Mutating a minibinder against the deamidase CheD

A cysteine, following a glycine and a serine in a loop, is the most distinctive residue of this site on the probable chemoreceptor glutamine deamidase CheD, a bacterial protein. The binder is a helical miniprotein of 69 residues. All structures and binding outcomes here come from prediction, and none has been measured.

Target sequence: MTAVTAEARRVSVGIGQLAVSRDPNDILVAYGLGSCVGISCYDPEAKVAALAHILLPSSDGKRVDDREPARFADTGVDLLLQRLIESGAVKRRLVVKVAGGAAVLGAANAEKFKIGVRNAEAITERLKHHGIRVVAADLGGTKGRTMEVHVATGKTFVRTAASQASEL

Starting binder: SAEEELLNILRAIIKEFIDLMRGFEDEDLLKEMARDFLAYYKPYFLPKQYRQLERRFRRALRRGFGGDF

Structure prediction before any mutation:
Amino acid sequence: MTAVTAEARRVSVGIGQLAVSRDPNDILVAYGLGSCVGISCYDPEAKVAALAHILLPSSDGKRVDDREPARFADTGVDLLLQRLIESGAVKRRLVVKVAGGAAVLGAANAEKFKIGVRNAEAITERLKHHGIRVVAADLGGTKGRTMEVHVATGKTFVRTAASQASEL
Amino acid sequence: SAEEELLNILRAIIKEFIDLMRGFEDEDLLKEMARDFLAYYKPYFLPKQYRQLERRFRRALRRGFGGDF
Repeated sequence: MTAVTAEARRVSVGIGQLAVSRDPNDILVAYGLGSCVGISCYDPEAKVAALAHILLPSSDGKRVDDREPARFADTGVDLLLQRLIESGAVKRRLVVKVAGGAAVLGAANAEKFKIGVRNAEAITERLKHHGIRVVAADLGGTKGRTMEVHVATGKTFVRTAASQASEL
Repeated sequence: SAEEELLNILRAIIKEFIDLMRGFEDEDLLKEMARDFLAYYKPYFLPKQYRQLERRFRRALRRGFGGDF
């Protein structure tokens, strides 16, 4: 029998999307995080990973479009946790990391909207509400980021456009 | 591929701008913010990649807001 070399598959997690995977060949990727925040989760016992790409801090009671289920931090964090538990994860075992929340629209305009800061705060608070500690964060500043989680290892990496990836 | 990764990045950063600015009514401020967007991203791309961002971004602005973008 000939050995088969598995190749990693990059799964794009778009704005307002989330993904959950147990496939060790998967790498979940949130490209181009500006003011958006990426949330990576991993359960090392269940070997299930997830990534969510949050655009806005609060649903404000609005209905969530099923095509962008992770658009808002409050409803998106809740759904992310629900999907992880449905896939066999246990909340207390989750390793949770976050990245993004940059001020990308210029200093004066970014301060006026403050979406990046508000996203980071909303996500952190919603996770805290669920009793979940964020174990690593790369938030704020002015640099855009790409975040990825490797299902095979549970490791999360963050890079800017010009830099090599570093583990978060 | 490197080309597909570039396209995914460009699509994501453009979509974020369009979504955040949806319904924005101050055209002069919108144009200022669009110029800030391009200036912000310029150092992160090779010149050829940046020209691709610029073309795609202006197309997205015209589709989403109209006017002279």

Every mutation is in the binder. Each mutant is built from and compared with the reference, the best design so far, which is initially the starting binder.

The first mutant combines p.Ile9Glu and p.Arg63Asn. Ile9 in helix 1 rests against CheD Tyr31, while Arg63 in helix 3 has no steady target contact. Predicted affinity decreases, and no reliable bound arrangement emerges. Putting a charge against the tyrosine ring is the likelier cause, although the two mutations are not separated.

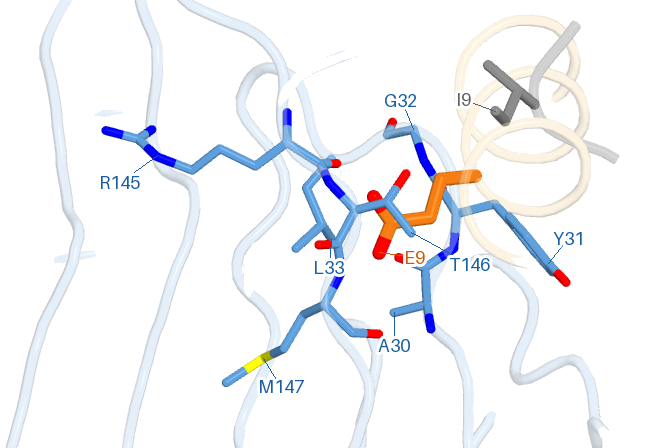
The p.Ile9Glu mutation overlaid on the reference pose near CheD Tyr31 and Gly32, with the old side chain gray, the new one orange and target residues blue. In every panel, a dashed line is a polar contact in that particular model; the text follows the consensus of the predictions, so the two can differ.

Next come p.Asn8Leu and p.Glu16Ser, both in helix 1. Asn8 touches CheD Tyr31, and Glu16 hydrogen bonds to the backbone of CheD Gly34, Ser35 and Cys36, plus the Ser35 side chain. The predicted effect is negative, and the binder's placement becomes uncertain. Serine is probably too short to reach that loop, though Leu8 may contribute.

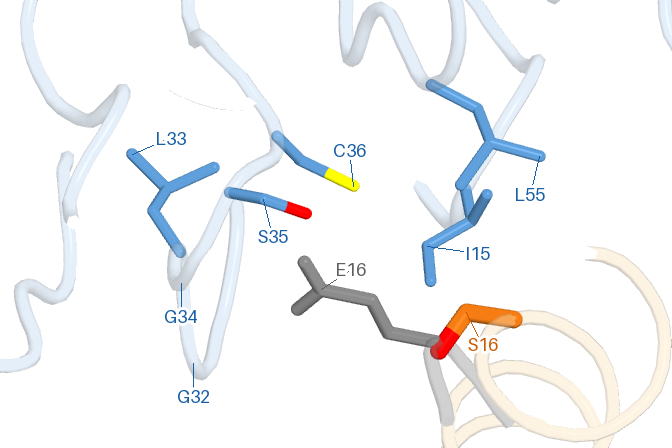
The p.Glu16Ser mutation beside CheD Gly34, Ser35 and Cys36.

On its own, p.Glu16Asn replaces the same loop-bound glutamate. Predicted affinity decreases, with no dependable pose to inspect. Asparagine can form hydrogen bonds, but it is shorter and neutral, which suggests that the loop needs reach, negative charge or both.

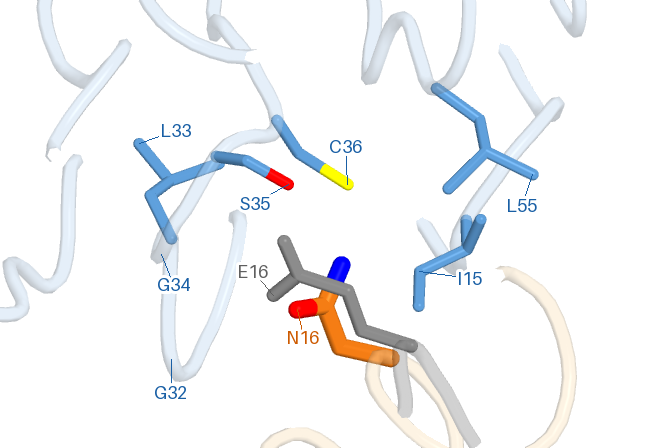
The p.Glu16Asn mutation at the CheD loop from Gly32 to Cys36.

In helix 2, p.Met33His changes a methionine lying against CheD Leu105 and Phe113. The predicted effect is strongly negative, and the complex is no longer modelled with confidence. A rigid, polar ring is presumably a poor substitute for a flexible, nonpolar chain on this hydrophobic patch.

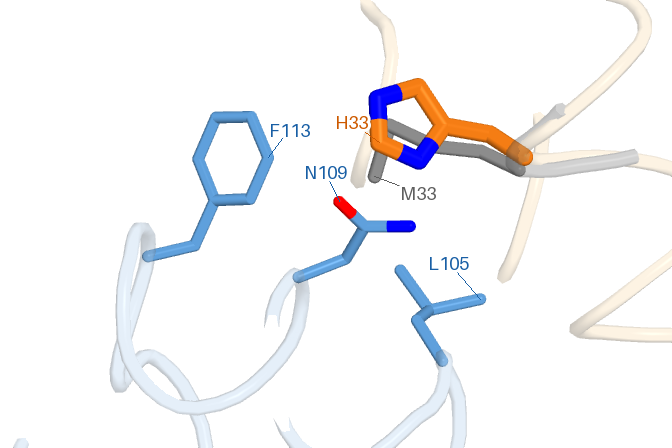
The p.Met33His mutation overlaid on the reference pose near CheD Leu105, Asn109 and Phe113.

With p.Glu16Trp, a large aromatic replaces the glutamate bonded to CheD Gly34 through Cys36. Predicted affinity decreases, and the binder finds no clear position. The indole cannot accept hydrogen bonds as a carboxylate does, and it may also crowd the loop.

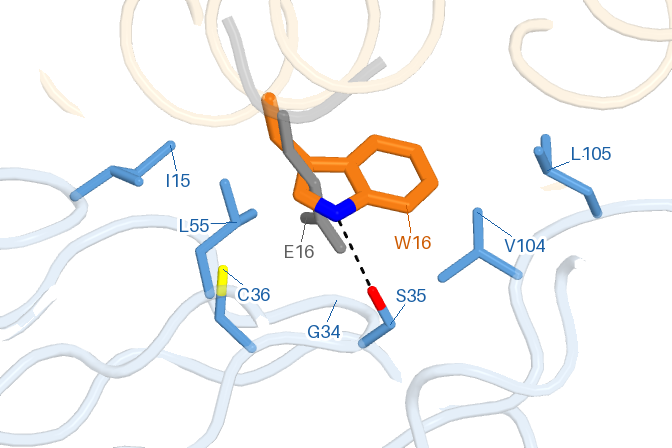
The p.Glu16Trp mutation among CheD Ser35, Cys36, Leu55 and Val104.

Another mutant pairs p.Ile9Leu with p.Leu20Arg in helix 1, where Ile9 contacts CheD Tyr31 and Leu20 contacts CheD Leu55. Predicted affinity is essentially unchanged, so the reference stays. Leu9 only grazes the target, but Arg20 hydrogen bonds to CheD Ser35 and the Leu55 backbone and lies against Ile115. Elsewhere, binder Glu5 gains bonds to CheD Arg10 and Tyr31, while binder Tyr40 loses one to the CheD Lys143 backbone. The gains and losses may cancel.

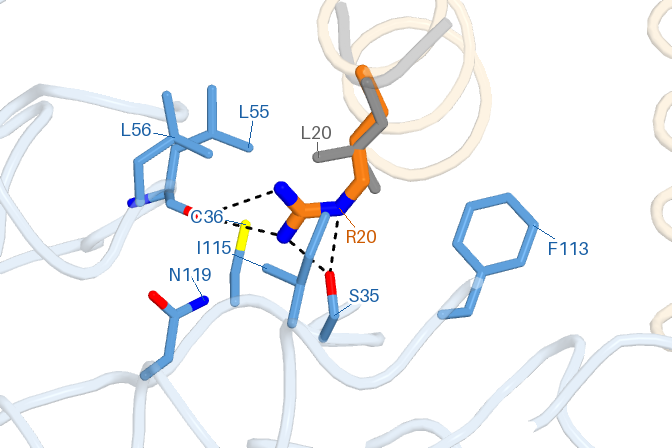
The p.Leu20Arg mutation with CheD Ser35, Leu55 and Ile115.

The mutations p.Glu16Phe and p.Asp36Glu change the loop-bound glutamate and a helix 2 aspartate that just brushes CheD Gly106. Together they have a negative predicted effect and leave the pose unresolved. Given the other substitutions at binder position 16, the missing carboxylate there is the main suspect.

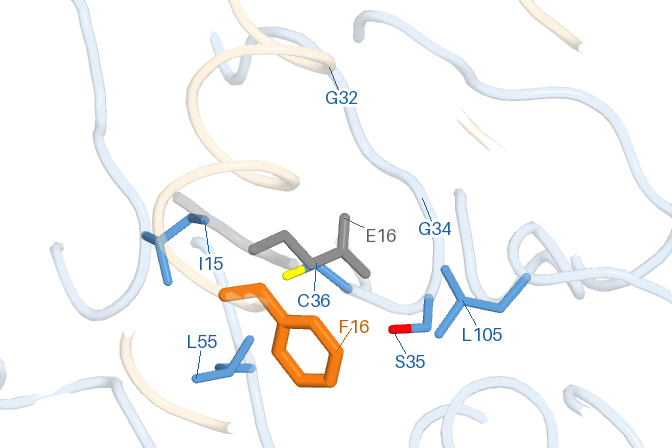
The p.Glu16Phe mutation overlaid on the reference pose by CheD Gly34, Ser35 and Cys36.

The single mutation p.Leu20Tyr replaces the leucine that meets CheD Leu55. Predicted affinity decreases sharply, and no trustworthy contacts can be read. Since arginine is tolerated here in a double mutant, the trouble may be the ring's width and stiffness rather than length or polarity.

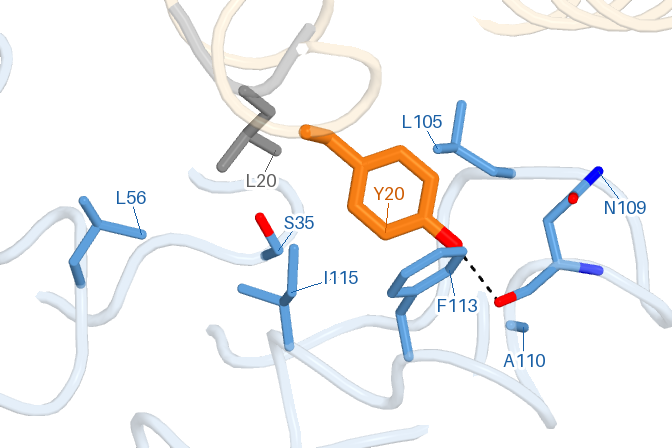
The p.Leu20Tyr mutation near CheD Leu56, Leu105, Phe113 and Ile115.

Now p.Phe24Val accompanies p.Tyr40Phe. Phe24 sits in a binder loop without lasting target contact. Tyr40 in helix 2 touches CheD Val104 and Thr142 and hydrogen bonds to the backbone from Thr142 to Gly144. The predicted effect is positive, and this mutant becomes the reference. Phe40 gives up those bonds but nestles among CheD Ala102, Ala103, Val104, Thr142 and Lys143, while binder Asp36 gains a bond to the CheD Gly106 backbone. The ring may seat better without its hydroxyl, although an indirect contribution from Val24 cannot be excluded.

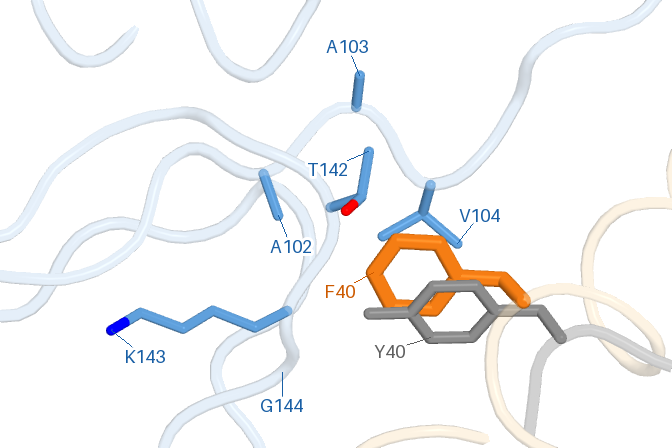
The p.Tyr40Phe mutation with CheD Ala102 to Val104 and Thr142 to Gly144.

Helix 2 then receives p.Leu29Phe and p.Phe37Leu. In the reference, Leu29 leans on CheD Phe113 and Phe37 skims CheD Val104. Predicted affinity decreases. Phe29 keeps the same partner and Leu37 reaches CheD Leu105, but despite some added contacts, binder Ile13, Glu16 and Met33 lose interactions with CheD Gly32, Gly34 and Phe113, respectively. Redistributing the bulk may shift how both helices sit.

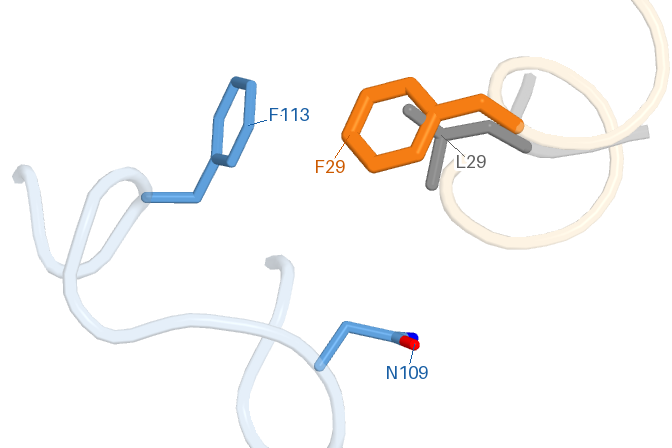
The p.Leu29Phe mutation next to CheD Asn109 and Phe113.

With p.Leu20Val, a side chain now touching CheD Leu55 and Ile115 is shortened by one carbon. The result is a large decrease in predicted affinity. Val20 hardly reaches either residue, and binder Ile13 loses contact with CheD Gly32. Valine probably leaves the space underfilled, and its branching near the backbone also suits a helix less well.

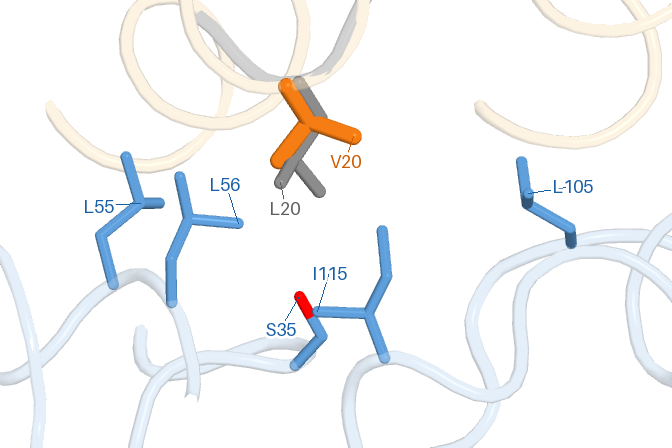
The p.Leu20Val mutation facing CheD Ser35, Leu55 and Ile115.

The mutation p.Asp36Ile replaces an aspartate that, in this reference, hydrogen bonds to the backbone of CheD Gly106 and Ala107. Predicted affinity increases greatly, and the mutation is carried forward. Ile36 lies against CheD Leu105, Ala107 and Ala108. Binder Met33 trades CheD Leu105 for Ala108, and binder Tyr41 picks up CheD Val104. This stretch of the target has nonpolar side chains, so covering them seems to be worth more than bonding to its backbone.

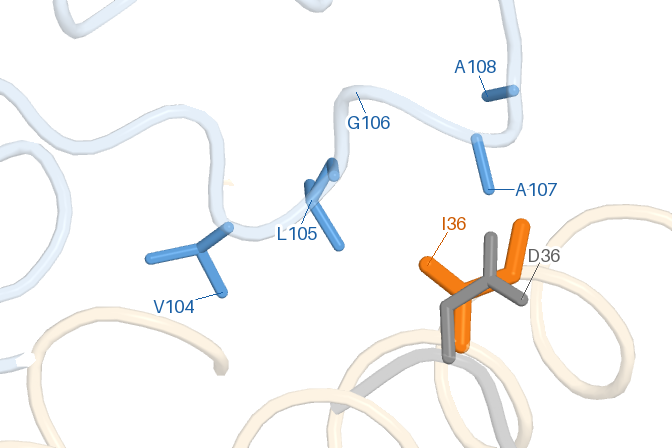
The p.Asp36Ile mutation along CheD Val104 to Ala108.

On that background, p.Glu5Gly is combined with p.Glu16Phe. Glu5 in helix 1 forms salt bridges with CheD Arg10 and Arg159 and bonds to Tyr31, while Glu16 still holds the target's cysteine loop. The predicted effect is strongly negative, with no convincing docked structure. Two polar anchors go at once, and glycine may loosen the helix, so the blame cannot be apportioned.

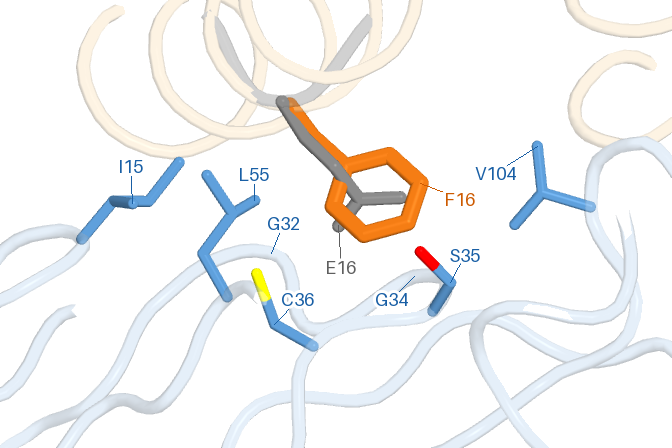
The p.Glu16Phe mutation overlaid on the reference pose near CheD Ser35, Cys36 and Val104.

The pair p.Glu5Leu and p.Phe40His alters that same salt-bridging glutamate and the ring set among CheD Ala103, Val104, Thr142 and Lys143. Here predicted affinity decreases. Leu5 touches CheD Tyr31 and Arg159 but cannot form salt bridges. His40 bonds to the CheD Thr142 backbone, yet loses Ala103 and Lys143. Binder Asp19 also loses its salt bridge to CheD Arg71. Reduced charge pairing, reduced packing or both could be responsible.

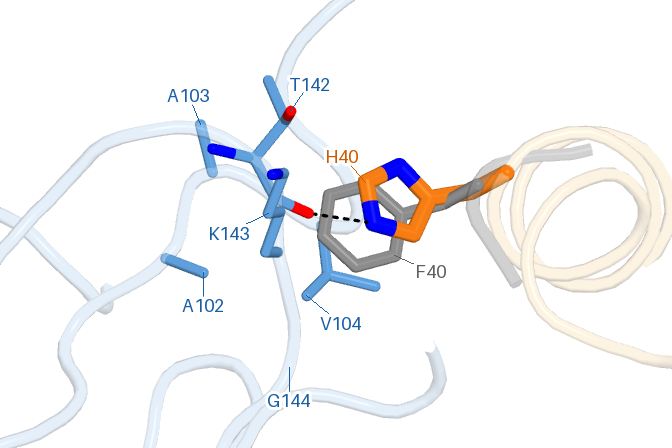
The p.Phe40His mutation amid CheD Ala103, Val104, Thr142 and Lys143.

Further along helix 2, p.Tyr44Gln exchanges a tyrosine that bonds to the CheD Thr142 backbone and rests on Lys143. The predicted effect is positive, making this the new reference. Gln44 keeps both interactions and adds a hydrogen bond to the CheD Gly144 backbone. A flexible amide, able to donate and accept, plausibly matches this loop better.

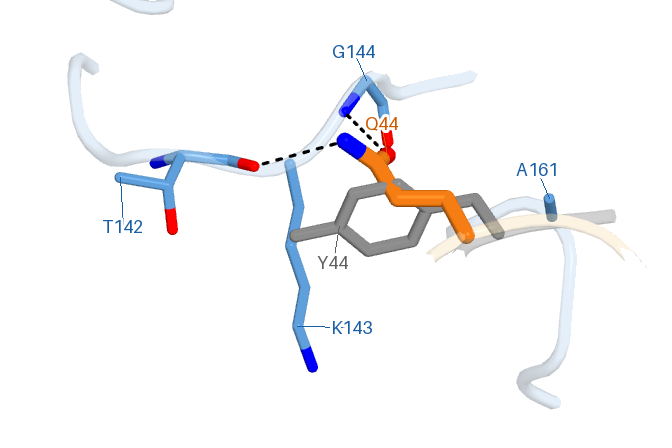
The p.Tyr44Gln mutation beside CheD Thr142, Lys143 and Gly144.

The mutation p.Glu5Asp shortens the acid that now touches CheD Tyr31 and pairs with Arg159. Its predicted effect is about neutral, and the reference is retained. Asp5 preserves both contacts and hydrogen bonds to CheD Tyr31, suggesting that either acid can serve here.

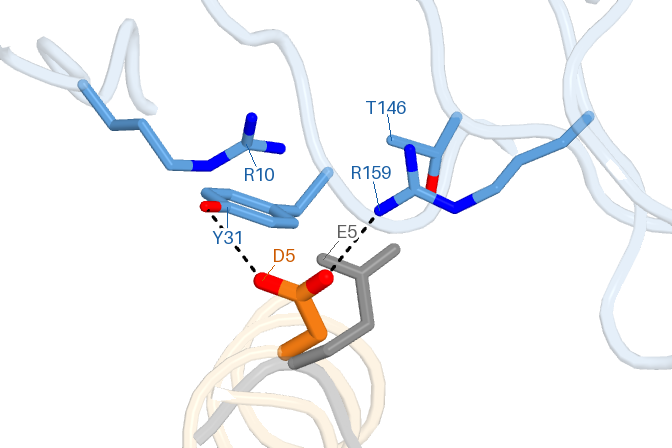
The p.Glu5Asp mutation with CheD Arg10, Tyr31 and Arg159.

The best design overall carries p.Phe24Val, p.Asp36Ile, p.Tyr40Phe and p.Tyr44Gln. Its predicted affinity is far higher than that of the starting binder, and its interface is modelled with confidence.

Final binder: SAEEELLNILRAIIKEFIDLMRGVEDEDLLKEMARIFLAFYKPQFLPKQYRQLERRFRRALRRGFGGDF

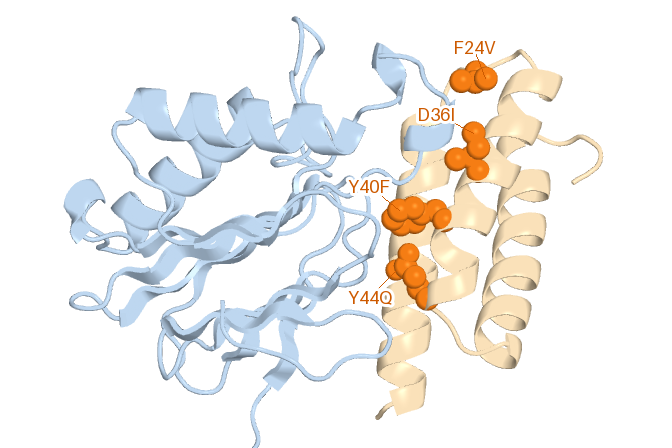
The whole final complex, with CheD pale blue, the binder pale orange and side chains that differ from the start as orange spheres.

On helix 1, the predictions favor a glutamate at binder position 16, bonded to the backbone of CheD Gly34 through Cys36. Every mutant that replaces it fares worse. Binder position 20 appears to need both reach and flexibility: leucine fits and arginine may be tolerated, whereas valine and tyrosine are costly. Near CheD Tyr31, the predictions favor an acid at binder position 5 and a nonpolar residue at position 9, though that evidence comes mostly from double mutants.

On helix 2, they favor hydrophobic cover for CheD Ala103 to Ala108 and Phe113, supplied by binder Met33, Ile36 and probably Phe40, along with a glutamine at binder position 44 to bond to the backbone of CheD Thr142 and Gly144. They argue against histidine at binder position 33 and perhaps 40, against aspartate at 36, and against swapping the leucine and phenylalanine at 29 and 37.